# Mutating a nanobody against a Lactobacillaceae helix-turn-helix regulator

The target is a helix-turn-helix transcriptional regulator from Lactobacillaceae.

Target sequence: MPNCTSATAQRCPATQLLQAISGKWKAVILYRFTQQSEWHFGALNASISPCPTRMLARQLAALCADGFIQKRILSNQPLATIYRLTARGETLVPVIQAIAATQESELNI

Starting nanobody, numbered sequentially along the chain: QVQLQESGGGLVQAGGSLRLSCAASGSISDGYSITWYRQAPGKQREWVATMYSNGSIYYASSVEGRFTLSRDNAKNTVYLQMNSLKPEDTAVYYCNLQQRLKPYWGQGTQVTVSS

Predicted starting complex, target first:
Amino acid sequence: MPNCTSATAQRCPATQLLQAISGKWKAVILYRFTQQSEWHFGALNASISPCPTRMLARQLAALCADGFIQKRILSNQPLATIYRLTARGETLVPVIQAIAATQESELNI
Amino acid sequence: QVQLQESGGGLVQAGGSLRLSCAASGSISDGYSITWYRQAPGKQREWVATMYSNGSIYYASSVEGRFTLSRDNAKNTVYLQMNSLKPEDTAVYYCNLQQRLKPYWGQGTQVTVSS
Repeated sequence: MPNCTSATAQRCPATQLLQAISGKWKAVILYRFTQQSEWHFGALNASISPCPTRMLARQLAALCADGFIQKRILSNQPLATIYRLTARGETLVPVIQAIAATQESELNI
Repeated sequence: QVQLQESGGGLVQAGGSLRLSCAASGSISDGYSITWYRQAPGKQREWVATMYSNGSIYYASSVEGRFTLSRDNAKNTVYLQMNSLKPEDTAVYYCNLQQRLKPYWGQGTQVTVSS
């Protein structure tokens, strides 16, 4: 079982998770998924304005590739797309909530 | 199993108002969303607005300030109040209910806005 006492930082679960969710947009996207586990693309884009639509699509693709969310097409013509937390992604909900709550408390002092 | 019935579409002059209804029957669990999409002839389907079961509501920028979603929980019905209608709002409006990875769609209701 990997642990954070390893001399190799890449094997630490905390390091691996932080690296996977790093970047300008991934944390705010994952925070939205703490509010609903499933998002229509349009609704998610509206909730994070002013994220460019193309940038949001790229960030969502990366989160899909890392296995935190999955894309589902509800209709091909016209296209209706949703994204949903995977089981692995659901384990992030309390983590993201705790990060946000901790920083909000510090900033509001 | 869930069935959706849309109503309230019609012909209206620019600047006018319509209220669309999406009535759901059947068993509805928490964690759902109700979404309106629209499709004009020859165009791709456009996301209009979504309401989540927790009360959060989001609108496309093209309709924000003019359209309002509301819900009557006793009737399991979501309303789309459309004010200050423009000819570009002309489309077939579709209601989608999403729960537990399963989409349900209504048959659509035509909205036509004349100048």

Every structure and binding effect described here is a computational prediction, not a measurement.

## Pro103Leu

Pro103, in the binder's CDR3, rests against Leu74 in a target loop. With Pro103Leu in place, the binder is predicted to bind worse than its parent, the starting design. The mutant cannot be placed reliably on the target, so its contacts are unknown. A larger hydrophobic side chain might seem a natural partner for Leu74, but bulk alone appears not to help.

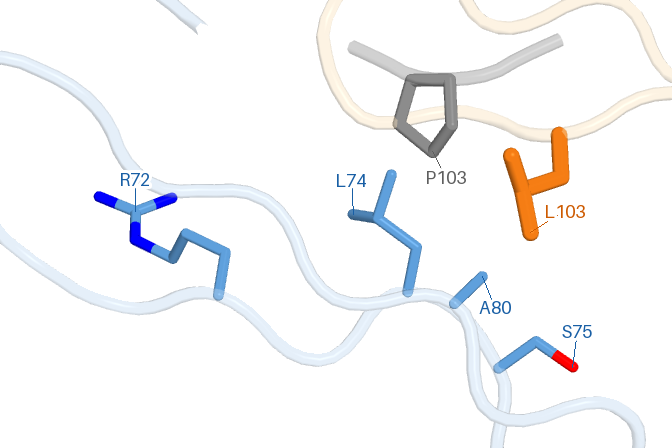
Pro103Leu near target Arg72, Leu74, Ser75 and Ala80, with the old side chain gray, the new one orange and target residues blue. The close-ups each come from a single predicted structure, whose polar contacts are dashed; some don't hold up in repeat predictions, and the text doesn't count them.

## Thr35Leu

Thr35 in CDR1 lies against His40, on a target strand, and hydrogen bonds to it. Thr35Leu seems to diminish predicted affinity sharply, and no dependable binding geometry emerges. Leucine is larger and has no hydroxyl, so it probably gives up the hydrogen bond while crowding the histidine.

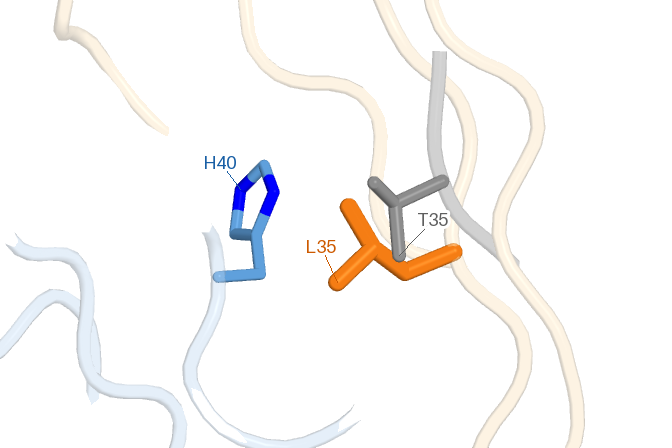
Thr35Leu beside target His40.

## Tyr52Phe + Asn54Gly

In CDR2, Tyr52 contacts target Gln36, Trp39 and Ala43, while Asn54 hydrogen bonds to Gln36. Here is what the pair does in the model: it lowers affinity greatly. The mutant's position is uncertain. Phenylalanine keeps the ring but drops the hydroxyl, and glycine removes the amide that bonds to Gln36. Either loss could matter.

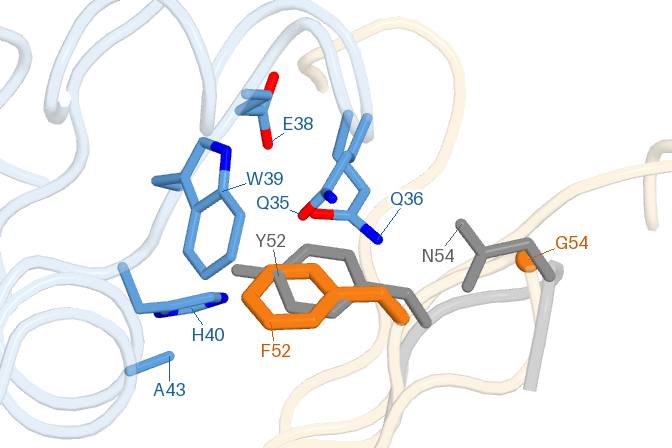
Tyr52Phe + Asn54Gly overlaid on the parent's pose, near target Gln36, Trp39 and Ala43.

## Thr35Ser + Tyr58Gly

Thr35 bonds to target His40, and Tyr58 in CDR2 lies across target Trp39 and the helix residues Ala43, Ala46 and Ser47. With both mutations, the binder is expected to bind far worse. No trustworthy complex results. Serine retains a hydroxyl, whereas glycine removes a whole aromatic ring, making position 58 the likelier cause, though this mutant cannot separate them.

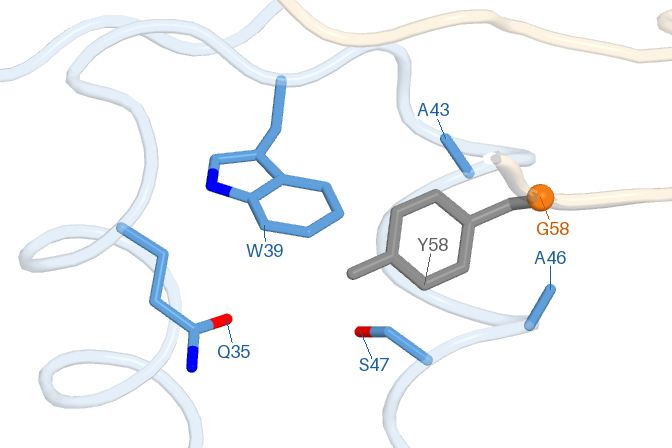
Tyr58Gly overlaid on the parent's pose, with target Trp39, Ala43, Ala46 and Ser47.

## Tyr58Ile + Pro103Gln

Tyr58 covers target Trp39 and the neighboring helix, while Pro103 meets target Leu74. The combination seems to diminish predicted affinity severely, leaving the binding mode unresolved. Isoleucine is hydrophobic, but its short, branched shape may be a poor substitute for a flat ring. Glutamine also changes CDR3, so the cost cannot be assigned to one site.

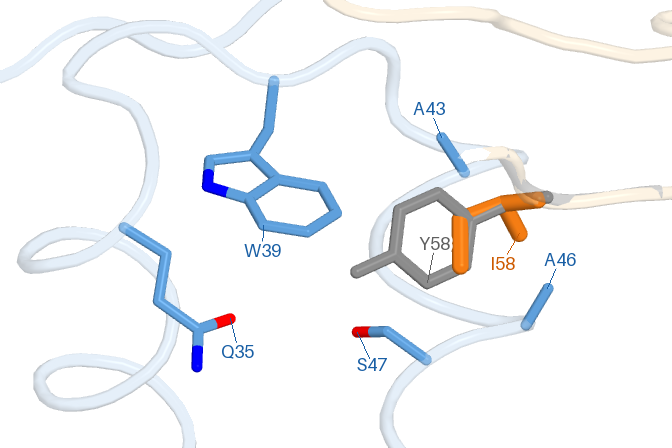
Tyr58Ile overlaid on the parent's pose, facing target Trp39, Ala43, Ala46 and Ser47.

## Tyr52Leu + Asn54Tyr

Both Tyr52 and Asn54 reach target Gln36, and the tyrosine also touches Trp39 and Ala43. The computed effect of these mutations is a steep fall in affinity. The model offers no firm placement. Moving the aromatic ring from position 52 to 54 may leave a gap by Trp39 and put too much bulk by Gln36.

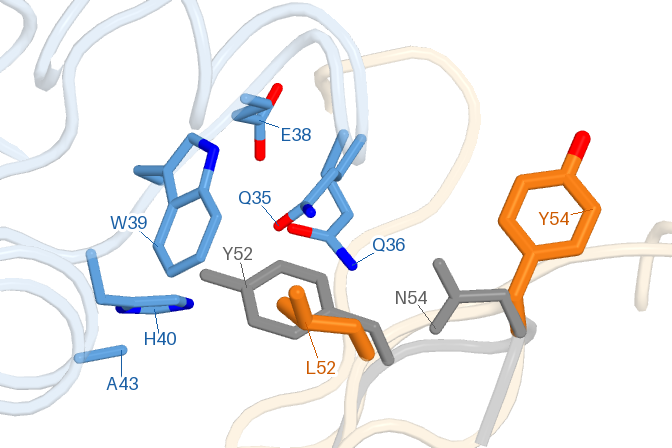
Tyr52Leu + Asn54Tyr overlaid on the parent's pose, around target Gln36, Trp39 and Ala43.

## Lys102Ala

Lys102 in CDR3 has no persistent contact with the target. With Lys102Ala, the binder is predicted to bind about as well as before. Alanine makes no lasting contact either, which suggests that this side chain contributes little despite lying between residues that touch the target. The starting design remains the parent.

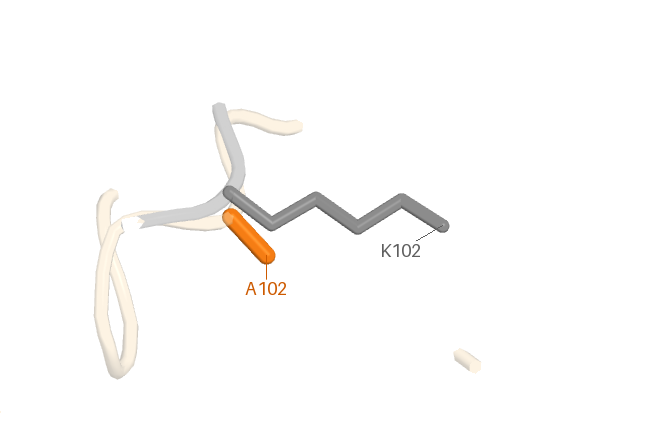
Lys102Ala, with no target residue close enough to draw.

## Ser33Ala + Thr50Val

Ser33 in CDR1 grazes target His40, and Thr50 in CDR2 lightly brushes His40 and Ala43. Together, the mutations seem to diminish predicted affinity greatly. The complex becomes uncertain, and such light contacts do not readily explain the loss. Both mutations remove a hydroxyl, so polar surroundings for His40 may matter.

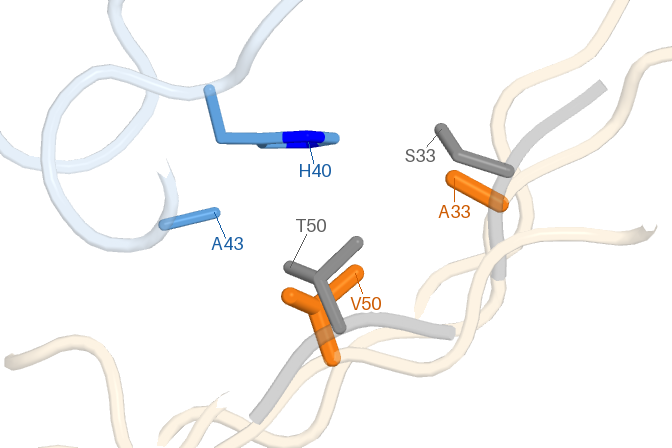
Ser33Ala + Thr50Val near target His40 and Ala43.

## Thr35Ser + Tyr52Arg

Thr35 hydrogen bonds to target His40, while Tyr52 sits against Gln36, Trp39 and Ala43. In the model, this pair lowers affinity by a wide margin, with no settled orientation. A flexible, charged arginine may fit poorly where a ring meets tryptophan and alanine. The methyl group lost from Thr35 could also count.

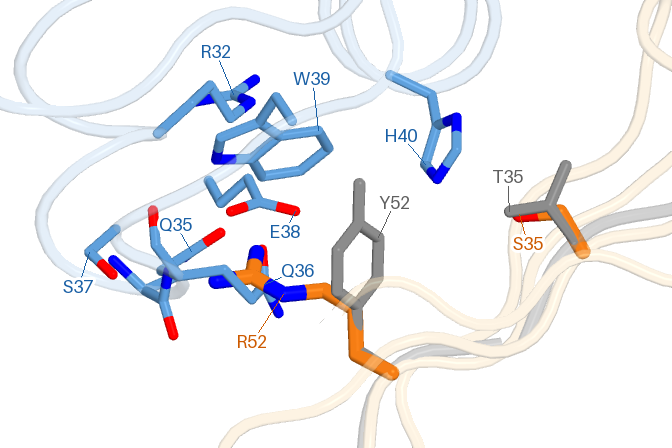
Thr35Ser + Tyr52Arg overlaid on the parent's pose, near target Gln36, Trp39 and His40.

## Ser33Pro + Pro103Leu

Ser33 lies just within reach of target His40, and Pro103 touches target Leu74. With both replaced, the binder is expected to bind far worse, and it cannot be positioned with confidence. The drop exceeds that for Pro103Leu alone, suggesting an added cost from proline at 33, perhaps through a lost hydroxyl or a strained backbone.

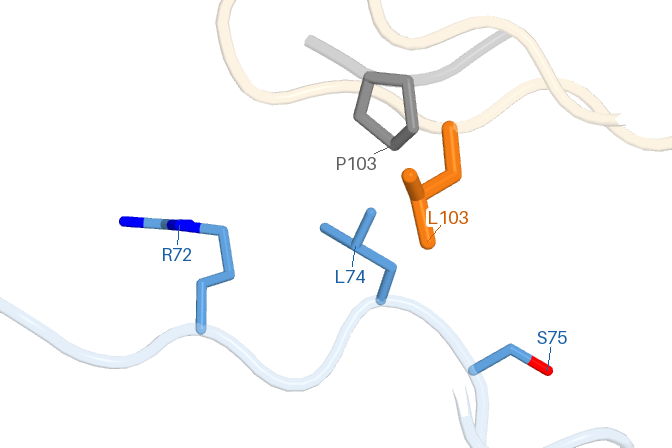
Pro103Leu beside target Arg72, Leu74 and Ser75.

## Asn54Thr

Asn54 hydrogen bonds to Gln36 in a target loop. Asn54Thr seems to diminish predicted affinity markedly, and the mutant has no reliable binding geometry. Threonine is polar too, but it is shorter and branched, and may not reach Gln36. Asparagine might also support the shape of the CDR2 turn. Either explanation fits the earlier pairs containing glycine or tyrosine here.

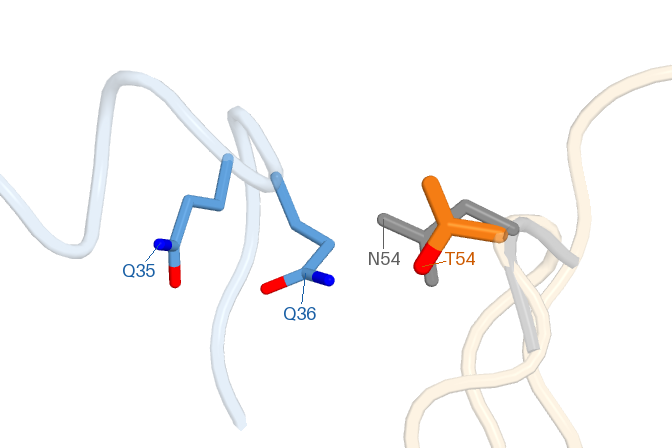
Asn54Thr overlaid on the parent's pose, next to target Gln35 and Gln36.

## Tyr58Gly

Tyr58 spans target Trp39, Ala43, Ala46 and Ser47. Here is the predicted effect of Tyr58Gly by itself: much lower affinity. Its placement is again doubtful. Small side chains leave this helix face open to a broad ring, and glycine presumably leaves it uncovered. This mutation could account for the Thr35Ser + Tyr58Gly result, so the effect of Thr35Ser remains unknown.

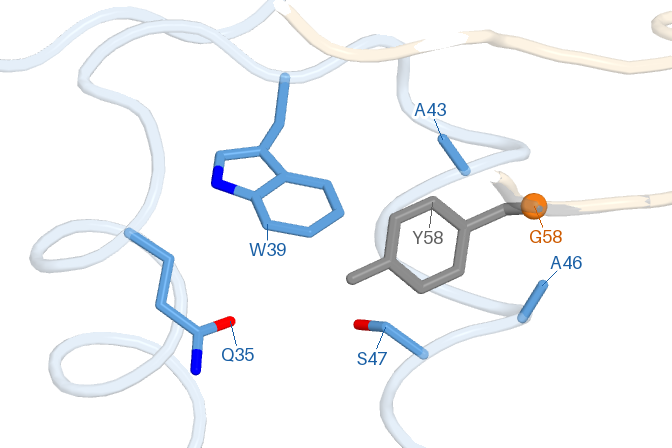
Tyr58Gly overlaid on the parent's pose, opposite target Trp39, Ala43, Ala46 and Ser47.

## Tyr52Ser + Leu101Glu

Tyr52 contacts target Gln36, Trp39 and Ala43. Leu101 in CDR3 leans on target Arg84 and hydrogen bonds through its backbone to Arg72. With these mutations, the binder is predicted to bind far worse. No convincing complex forms in the model. Glutamate could in principle pair with the arginines, but any gain may be outweighed by losing the tyrosine ring or leucine's nonpolar contact.

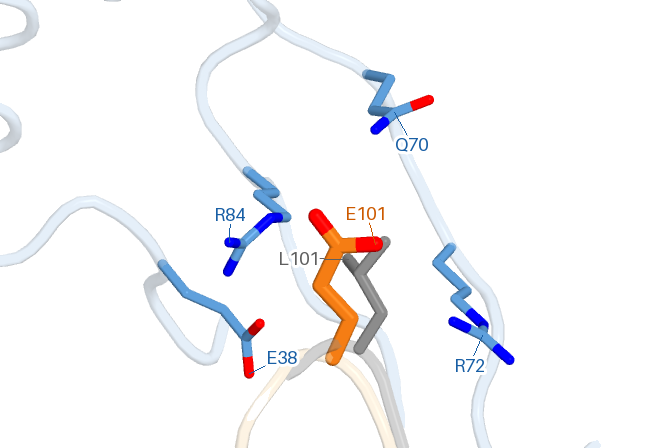
Leu101Glu overlaid on the parent's pose, among target Glu38, Gln70, Arg72 and Arg84.

## Ser56Thr + Leu101Val

Ser56 in CDR2 only skims target Gln36, while Leu101 engages target Arg72 and Arg84. The pair seems to diminish computed affinity greatly, leaving the new contacts undetermined. Valine may be too short to reach Arg84. Both replacements also branch close to the backbone, which could disturb either loop.

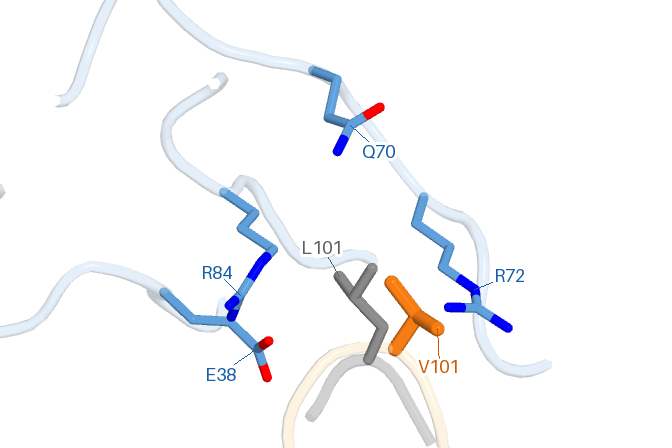
Leu101Val overlaid on the parent's pose, near target Arg72 and Arg84.

## Gln98Leu + Leu101Tyr

Gln98 in CDR3 hydrogen bonds to target Glu38 and contacts Glu38, Leu74 and Ile82. Leu101 meets Arg84, with its backbone bonded to Arg72. Here is what the pair does in the model: it raises affinity, and this mutant becomes the parent.

Leu98 loses the hydrogen bond but keeps the same neighbors. Tyr101 retains the backbone bond and lies against Arg72, Ile82 and Arg84. Leucine plausibly suits the hydrophobic Leu74 and Ile82, while an aromatic ring offers a broad surface to arginine side chains. Neither mutation is tested alone, so the gain belongs to the pair.

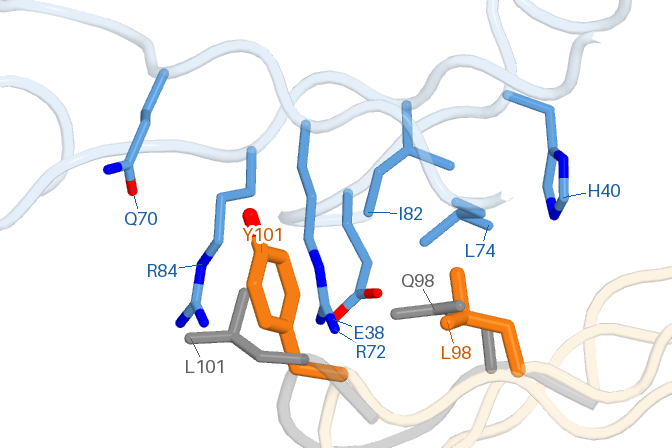
Gln98Leu + Leu101Tyr among target Glu38, Arg72, Leu74, Ile82 and Arg84.

## Leu98Asp

In the new parent, Leu98 nestles against target Glu38, Leu74 and Ile82. With Leu98Asp, the binder is expected to bind worse, so leucine stays.

Asp98 keeps the Leu74 contact and forms a salt bridge with Arg84, but loses Ile82 and sits near the negatively charged Glu38. Elsewhere, binder Tyr52 gains a hydrogen bond to His40, while Ser33 and Tyr37 lose theirs and Thr50 loses contact with Ala43. Repulsion and poorer packing probably outweigh the salt bridge.

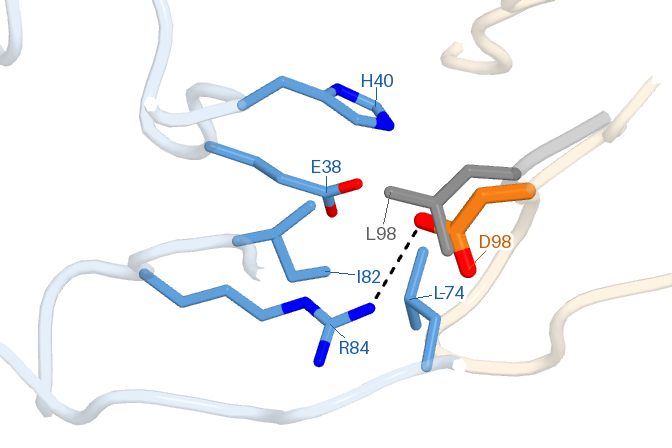
Leu98Asp with target Glu38, His40, Leu74, Ile82 and Arg84.

## Pro103Asp

Pro103 still rests on target Leu74. Pro103Asp seems to enhance predicted affinity, and it is carried into the parent alongside Leu98 and Tyr101.

Asp103 keeps the Leu74 contact and adds a salt bridge to Arg72 and a hydrogen bond to Ser75, although binder Ser33 loses its bond to His40. A short acidic side chain appears to suit these polar neighbors. The leucine tried earlier could make neither interaction, and glutamine lacks the charge.

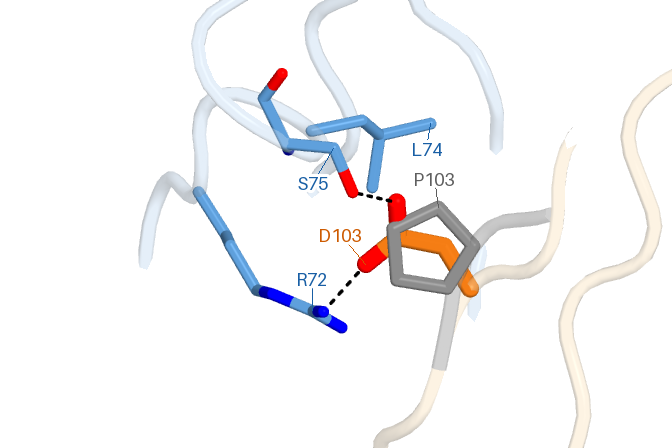
Pro103Asp beside target Arg72, Leu74 and Ser75.

## Leu98Glu

In this parent, Leu98 touches target His40, Leu74 and Ile82. The modelled effect of Leu98Glu is a large drop in affinity, and the parent is kept.

Glu98 forms salt bridges with Arg72 and Arg84 and still touches Ile82. However, it loses the His40 and Leu74 contacts and approaches Glu38, and binder Tyr101 loses its backbone bond to Arg72. As with aspartate, a like charge nearby and lost nonpolar contact probably cost more than the salt bridges return.

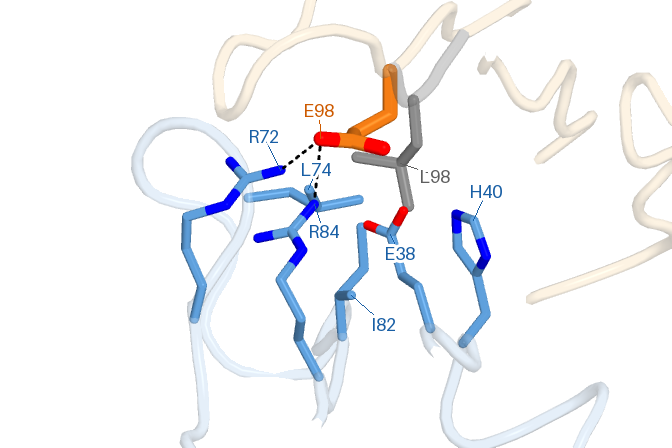
Leu98Glu among target Glu38, His40, Arg72, Leu74, Ile82 and Arg84.

## The resulting design

The best design carries Gln98Leu + Leu101Tyr + Pro103Asp, all in CDR3. It is predicted to bind far better than the starting nanobody, with moderate confidence in the modelled interface.

Final sequence: QVQLQESGGGLVQAGGSLRLSCAASGSISDGYSITWYRQAPGKQREWVATMYSNGSIYYASSVEGRFTLSRDNAKNTVYLQMNSLKPEDTAVYYCNLLQRYKDYWGQGTQVTVSS

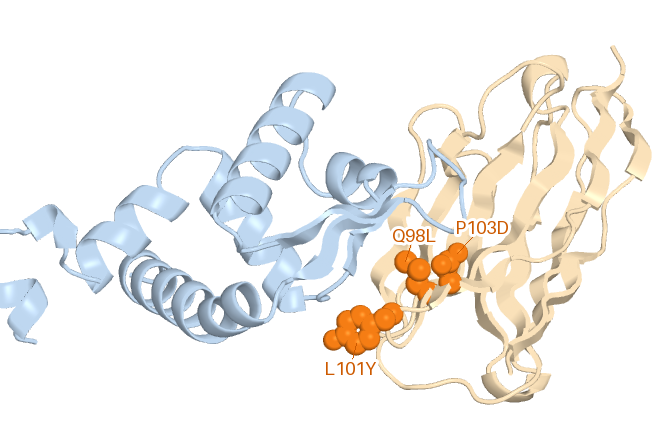
The final complex, with the target pale blue, the binder pale orange and the side chains that differ from the start as orange spheres.

## What this target wants from a binder

Around target His40, the predictions favor hydrogen-bonding partners: a small hydroxyl side chain at binder Thr35, together with framework Tyr37. Across target Trp39 and the adjacent helix, they favor broad aromatic rings, supplied by Tyr52, Tyr58 and framework Trp47, with Asn54 bonding to Gln36. Single mutations support keeping Thr35, Asn54 and Tyr58. Tyr52 is only changed in pairs, and the framework contacts are untested.

In CDR3, the predictions favor leucine at 98 against target Leu74 and Ile82, paired with tyrosine at 101 against Arg84 and its backbone bonded to Arg72. Position 103 suits a short acid that reaches Arg72 and Ser75, while 102 tolerates alanine.

The predictions argue against leucine at 35 or 103, removing the ring at 58, replacing Asn54, and stripping the hydroxyls from 33 and 50 together. They also disfavor an acid at 98, where a salt bridge to the target's arginines comes with Glu38 close by.